Redesigning a minibinder for a Planifilum DUF2487 protein

The target is a DUF2487 domain-containing protein from Planifilum: MRLTEMRQDEWTKVAPYVDTLCLPVYRTAFSEKRIRLEERRVVEAVADRVERALTGRLLLLPAIAYEGGDREAFRAYLGNVLAELARSAFHHLVIVVPEDLAEAAEARGKIAVHPLPSRNEATEEEIEEWAEALRERIVRLWQGADDENASDEES

The starting minibinder is: SRRRFIENILLAWYLMGEVALEFAREGKNSISDFHEVFLKKVRENGLETEEMRDFLERIGEIFSQYGDEDYDENMKKIAEKVKELMREFKRQ

This is the structural model for those sequences.
């Protein structure tokens, strides 16, 4: 499911099934009227394929698409966003991010950071492979969380 | 085969979430129609197998306990009972 297409009255009816947030993160660079769109294409295409494959249980969030030229400020902002999402009742938070930006996100608890190759001319075949790998990782998180939750309850 | 079975019950839950979204968008409030559409998706996705029979029969029993009166509340109860059923089958 996609947050950008969801009405509040629809959300109350589907909320019992949706336990995974997917957050795309990338950079959109502007130089005069030139816009570097390479990271957006790859990250959005992978996230889009995964959302279509997992529509009933995964909520795709709007991307955090701008670094703003100050990596430290970006890290702090992203950290605050992730902390808020992690305090929610969602069981999993998956960050889809280019490998060379992945350091801005800290994996802990329910937060899984999924780096994608920092490749600007990815083929459709490569994107399909990366989307399948992400889908498989998410399914493993669902399977592992059921086992880990039982173990955590014992501690 | 056990790994495939666990994947199949997770896929069934995912399909139920898809039906919930469809019904929410279309303003449908029939639990029996919900169950029928769910089973149609299960068949279309090849999940109506011998291995899945007991799980799907138990889902049918859960749905049969509720009428359309208070649809939203009853669908929440159905979802919670199906989640518990999934945990039961994963432990086997």
């Amino acid at each position: 499911m996609r947050l950008t297409e969801m009405r509040q009255d629809e959300w109350t009816k589907v909320a019992p099934y949706v336990d995974t947030l997917c957050l795309p993160v990338y950079r959109t660079a502007f130089s005069e009227k030139r816009i570097r769109l390479e990271e957006r294409r790859v990250v959005e295409a992978v996230a889009d394929r995964v959302e279509r494959a997992l529509t009933g249980r995964l909520l795709l969030l709007p991307a955090i698409a701008y670094e703003g030229g100050d990596r430290e400020a970006f890290r702090a902002y992203l950290g605050n966003v992730l902390a808020e999402l992690a305090r929610s009742a969602f069981h999993h938070l998956v960050i889809v991010v280019p490998e060379d930006l992945a350091e801005a996100a800290e994996a802990r608890g329910k937060i899984a950071v999924h780096p994608l190759p920092s490749r600007n001319e990815a083929t459709e075949e490569e994107i399909e492979e990366w989307a399948e790998a992400l889908r498989e990782r998410i399914v493993r998180l669902w399977q592992g969380a059921d086992d880990e939750n039982a173990s955590d309850e014992e501690s | 085969s056990r790994r495939r079975f666990i994947e199949n019950i997770l896929l069934a839950w995912y399909l139920m979430g898809e039906v919930a979204l469809e019904f929410a968008r279309e303003g449908k409030n029939s639990i029996s129609d919900f169950h029928e559409v769910f089973l149609k998706k299960v068949r279309e996705n090849g999940l109506e197998t011998e291995e899945m029979r007991d799980f799907l029969e138990r889902i049918g029993e859960i749905f049969s306990q509720y009428g359309d009166e208070d649809y939203d509340e009853n669908m929440k109860k159905i979802a919670e009972k199906v989640k518990e059923l999934m945990r039961e089958f994963k432990r086997q």

All structures and binding effects described here are predicted by computer, and none has been measured in a lab.

What happens when the binder's Arg25, on helix 1, changes to Asn? Predicted binding is weaker than for the starting design, which remains the baseline. Arginine forms a salt bridge with the target's Glu10 and a hydrogen bond to its Glu5 backbone. Short, neutral asparagine probably cannot replace these, though the new complex is too uncertain to show its contacts.

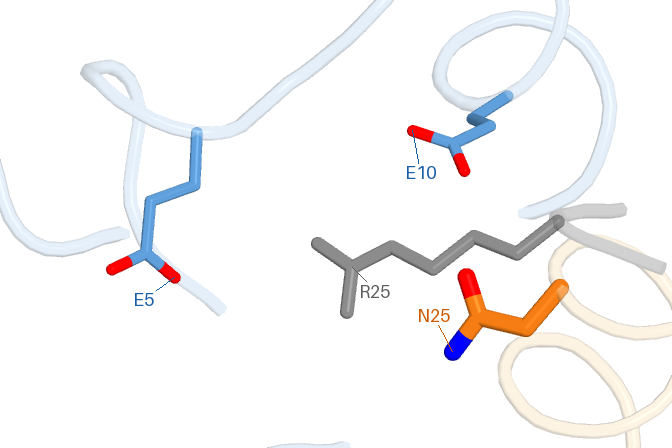
Binder Arg25 to Asn, with the old side chain in gray, the new one in orange and target Glu5 and Glu10 in blue. These views use one predicted model apiece and draw its polar contacts as dashes; the text follows the consensus of the predictions, so the two can differ.

What about Lys90 to Arg, on the binder's helix 4? Predicted binding is about the same, so the baseline stands. Both positively charged side chains rest against the target's Asp146 and form a salt bridge with it.

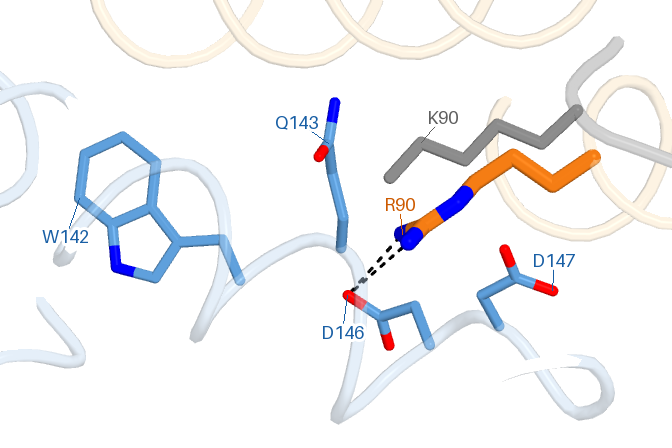
Binder Lys90 to Arg, with target Trp142, Gln143, Asp146 and Asp147.

How does Lys90 to His compare? The predicted effect is again neutral, and lysine stays. Histidine trades the salt bridge with target Asp146 for a hydrogen bond to that residue's backbone, suggesting that the charge pair is dispensable.

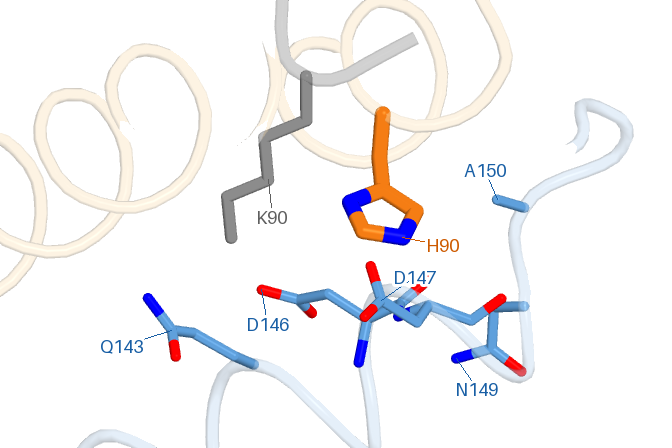
Binder Lys90 to His, with target Gln143, Asp146 and Asp147.

What does Leu10 to Asp do on the binder's helix 1? Predicted binding is much stronger, and this design becomes the baseline. Leucine lies against the target's Gln143, whereas aspartate forms a salt bridge with its Arg57 and contacts its Trp142. The binder's Trp13 also gains a hydrogen bond to the backbone of target Tyr17. The likely benefit is that Arg57 now has an oppositely charged partner, something a hydrocarbon side chain cannot offer.

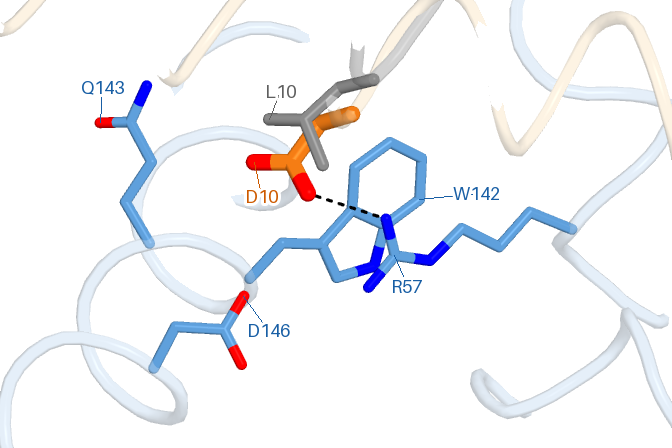
Binder Leu10 to Asp, with target Arg57, Trp142, Gln143 and Asp146.

What if the binder takes Arg25 to Met together with Gln92 to Met? The predicted effect is negative, and neither is kept. Uncharged methionine only grazes the target's Glu10, where arginine makes a salt bridge. Position 92, at the binder's tail, has no lasting target contact either way, so the lost bridge is the likelier cause, though this design cannot separate the two.

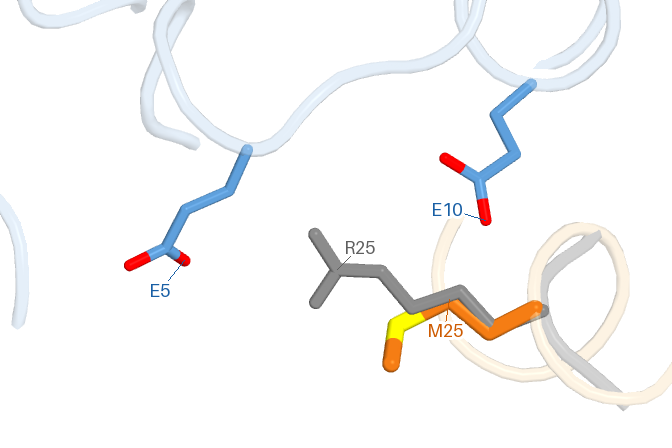
Binder Arg25 to Met, with target Glu5 and Glu10.

How does the binder fare with Leu21 to His and Lys90 to Gln? Predicted binding is much weaker, and both are dropped. Leu21, on helix 1, nestles against the target's hydrophobic Met1 and Val14. The more polar histidine keeps Met1 but exchanges Val14 for Thr55, and binder Arg25 loses its salt bridge to target Glu10. Gln90 gives up what is, in this baseline, only a faint contact with target Asp146. The disturbance around position 21 looks more costly, but either change may contribute.

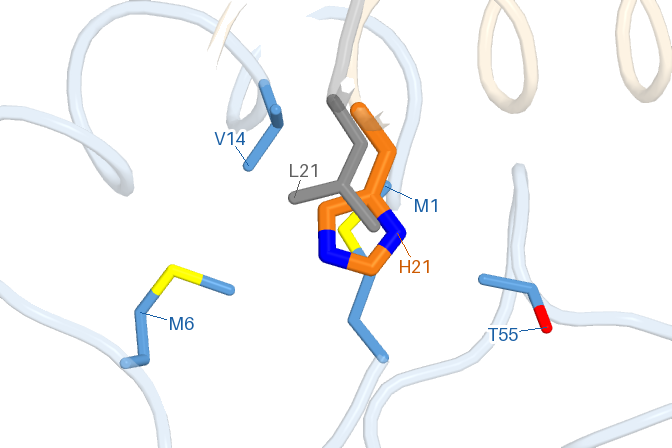
Binder Leu21 to His, with target Met1, Met6, Val14 and Thr55.

And Leu21 to Met on its own? This weakens predicted binding, so leucine stays. Methionine retains the target's Met1 and Val14 and also reaches Thr55, so the contacts alone do not explain the loss. Perhaps branched leucine fits better than a more flexible chain.

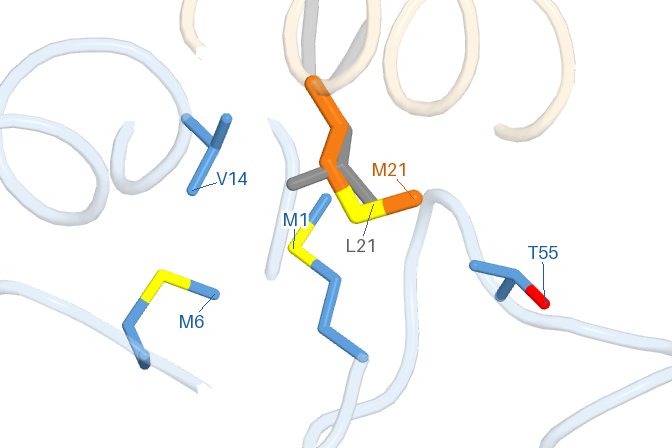
Binder Leu21 to Met, with target Met1, Met6, Val14 and Thr55.

What comes of changing the binder's Arg25 to His? The predicted effect is negative, and the baseline holds. The salt bridge to target Glu10 becomes a hydrogen bond, while binder Glu18 picks up a contact with target Thr55. Histidine, shorter and mostly uncharged, seems a poorer partner for glutamate.

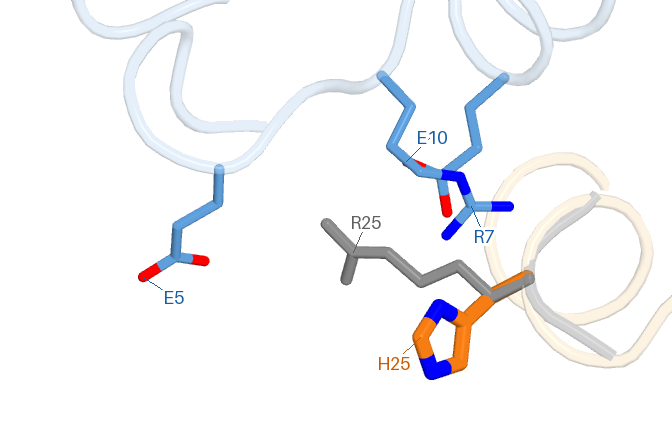
Binder Arg25 to His, with target Glu5, Arg7 and Glu10.

What do Ala24 to Val and Lys83 to Arg do together in the binder? They strengthen predicted binding, and both join the baseline. On helix 1, valine meets the same target residues as alanine, Glu10 and Lys13, with more nonpolar surface. On helix 4, lysine's hydrogen bond to the target's Pro16 backbone gives way to arginine's salt bridge with Asp19 and hydrogen bond with His91, although it also comes near the target's like-charged Arg57. The gain could come from either change or both.

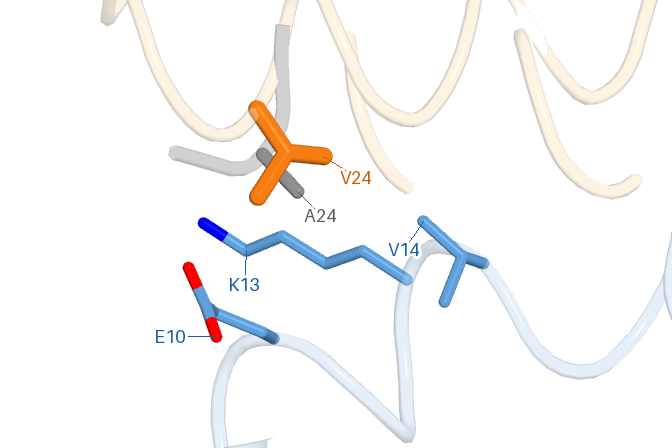
Binder Ala24 to Val, with target Glu10, Lys13 and Val14.

Does Met75 to Leu, on the binder's helix 4, make a difference? Predicted binding is weaker, and methionine is retained. Both side chains merely brush the target's Tyr17, so the contacts offer no clear reason.

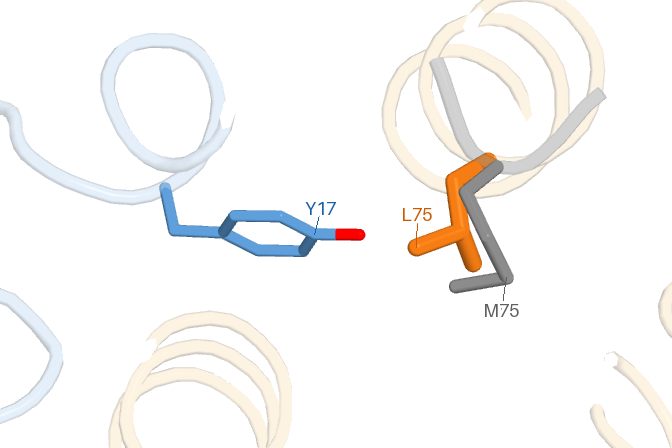
Binder Met75 to Leu, with target Tyr17.

What about Met86 to His, farther along that helix? Its predicted effect is also negative, and it is set aside. Either residue only skims the target's Arg57, but contacts shift elsewhere. Binder Asp10 loses a backbone hydrogen bond with Arg57, binder Glu7 leaves target Val139, and binder Tyr14 exchanges target Trp142 for Thr55 and Gly56. The cost may therefore be indirect.

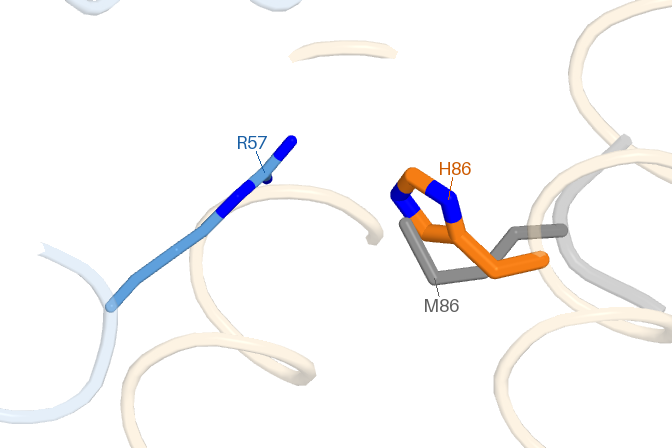
Binder Met86 to His, with target Arg57.

How does the binder respond to Ala20 to Lys with Val24 to Ser? Predicted binding is far weaker, and the baseline is unchanged. In the baseline, Ala20 on helix 1 sits against the target's Tyr17, and Val24 against its Glu10 and Lys13. The new design cannot be placed reliably on the target. A long, charged lysine might crowd the tyrosine ring, and serine offers less nonpolar surface, but both explanations are conjecture.

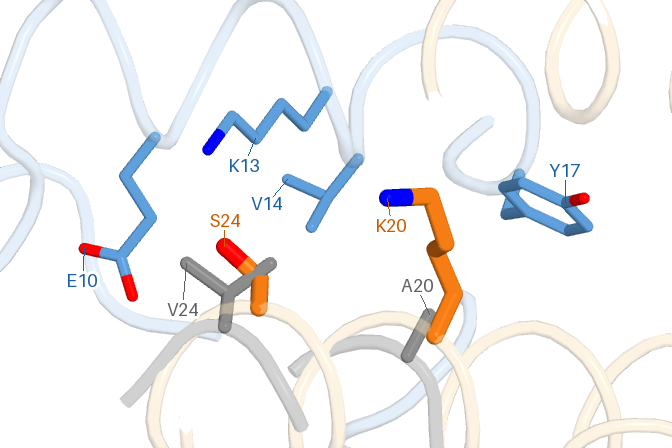
Binder Ala20 to Lys and Val24 to Ser, with target Glu10, Lys13, Val14 and Tyr17.

What if the binder gets aromatic rings, through Leu21 to Phe and Arg25 to Tyr? The predicted effect is strongly negative, so neither goes forward. Phenylalanine keeps the target's Met1 but loses Val14, and tyrosine finds no stable contact to replace the salt bridge with target Glu10. Both losses plausibly matter.

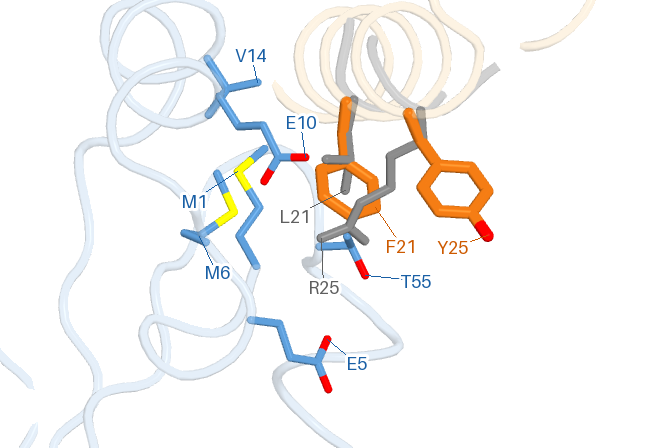
Binder Leu21 to Phe and Arg25 to Tyr, with target Met1, Glu5, Glu10 and Val14.

What follows from reversing a binder charge with Lys90 to Glu? Predicted binding weakens, and lysine stays. In this baseline, lysine donates a hydrogen bond to the backbone of target Trp142, while glutamate holds no persistent contact. Glutamate cannot donate that bond and may be repelled by the target's nearby Asp146, which would fit the tolerance for arginine and histidine.

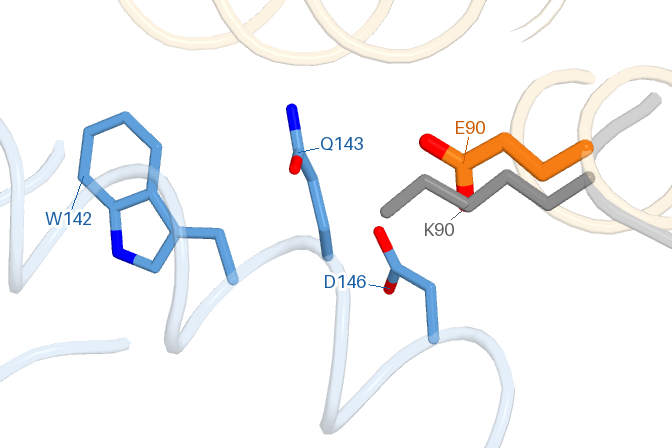
Binder Lys90 to Glu, with target Trp142, Gln143 and Asp146.

How much does Ile6 to Gly matter on the binder's helix 1? Predicted binding hardly moves, and the change is not adopted. Isoleucine leans on the target's Gln143 and glycine scarcely reaches it, so this contact appears to add little.

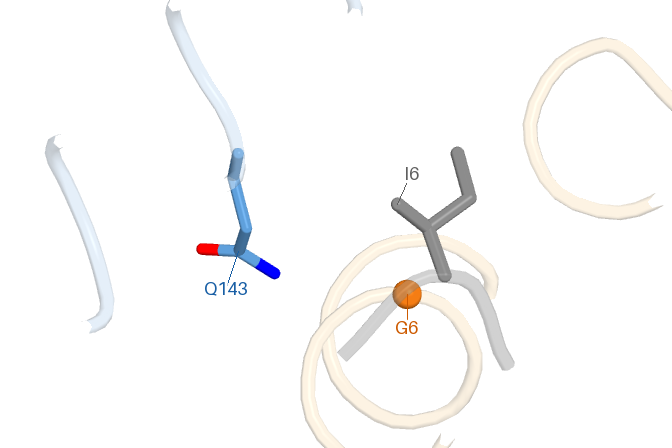
Binder Ile6 to Gly, with target Gln143.

What happens with Tyr14 to Asn, on the same binder helix? The predicted effect is strongly positive, making this design the baseline. Tyrosine hydrogen bonds to the backbone of the target's Ala53 and contacts Ala53, Leu54, Arg57 and Trp142. Asparagine lets go of Ala53, keeps the others, and hydrogen bonds to the backbone of Gly56 and Arg57. Its short amide seems well matched to this target loop, and the gain comes even though binder Arg83 loses its hydrogen bond to target His91.

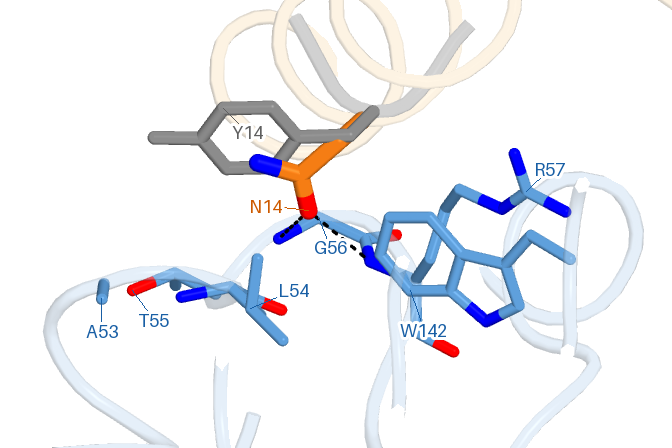
Binder Tyr14 to Asn, with target Ala53, Leu54, Gly56, Arg57 and Trp142.

What about shrinking two binder residues, Ala20 to Gly and Val24 to Ala? Predicted binding is essentially unchanged, so the baseline remains. Glycine has only a glancing contact with the target's Tyr17 and Val14, and alanine at 24 keeps target Lys13 but loses Glu10. Binder Glu18 gains a contact with target Thr55. Bulk at these two positions does not appear essential.

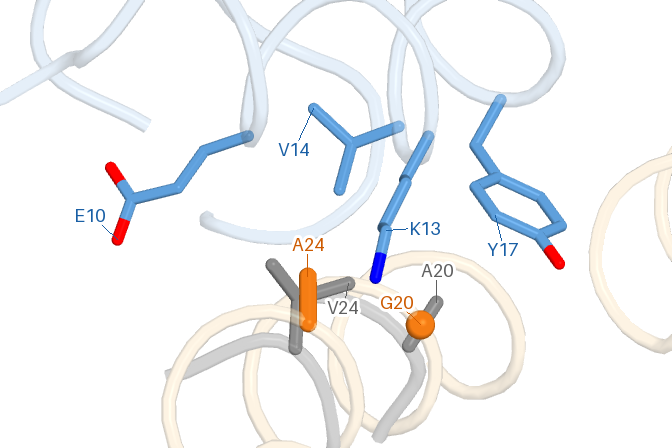
Binder Ala20 to Gly and Val24 to Ala, with target Glu10, Lys13, Val14 and Tyr17.

Does Met16 to Leu, on the binder's helix 1, alter anything? The predicted effect is neutral, and methionine stays. Both hydrophobic side chains lie against the target's Tyr17, which seems to accept either shape.

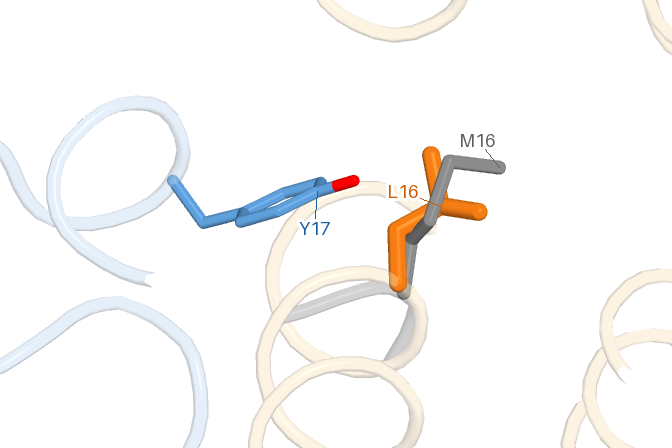
Binder Met16 to Leu, with target Tyr17.

The best design overall carries Leu10 to Asp, Tyr14 to Asn, Ala24 to Val and Lys83 to Arg. Its predicted binding is much stronger than that of the start, and its interface is modelled with confidence.

Its sequence is: SRRRFIENIDLAWNLMGEVALEFVREGKNSISDFHEVFLKKVRENGLETEEMRDFLERIGEIFSQYGDEDYDENMKKIAEKVRELMREFKRQ

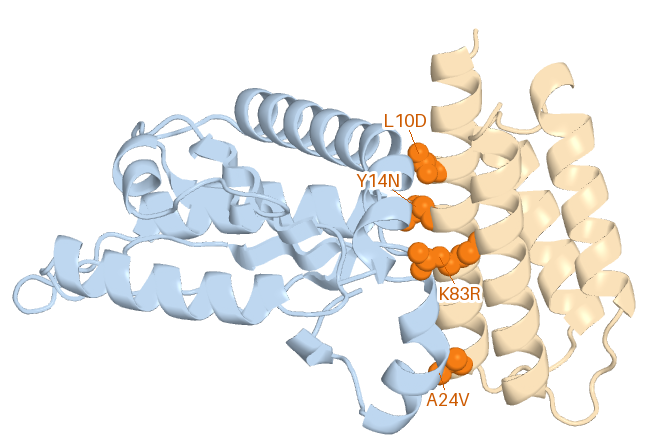
The final complex, with the target in pale blue, the binder in pale orange and the side chains that differ from the start as orange spheres.

Taken together, the predictions favor a binder that offers short polar side chains to the target's loop around Arg57: aspartate at binder position 10 to pair with the charge, and asparagine at 14 to hydrogen bond with the backbone. They also favor leucine at 21, against the target's Met1 and Val14, and arginine at 25, reaching its Glu10. Every design that replaces either of those has weaker predicted binding.

The target's Tyr17 is covered by the binder's nonpolar Trp13, Met16, Ala20 and Ala79, with leucine also acceptable at 16. Binder Val24 and Arg83 are favored as a pair, though neither is shown to help alone and Arg83 is not among the final model's main contacts. Position 90 accepts lysine, arginine or histidine. In the binder, the predictions argue against glutamate at 90, lysine at 20 combined with serine at 24, leucine at 75, histidine at 86, and rings or methionine at 21 and 25.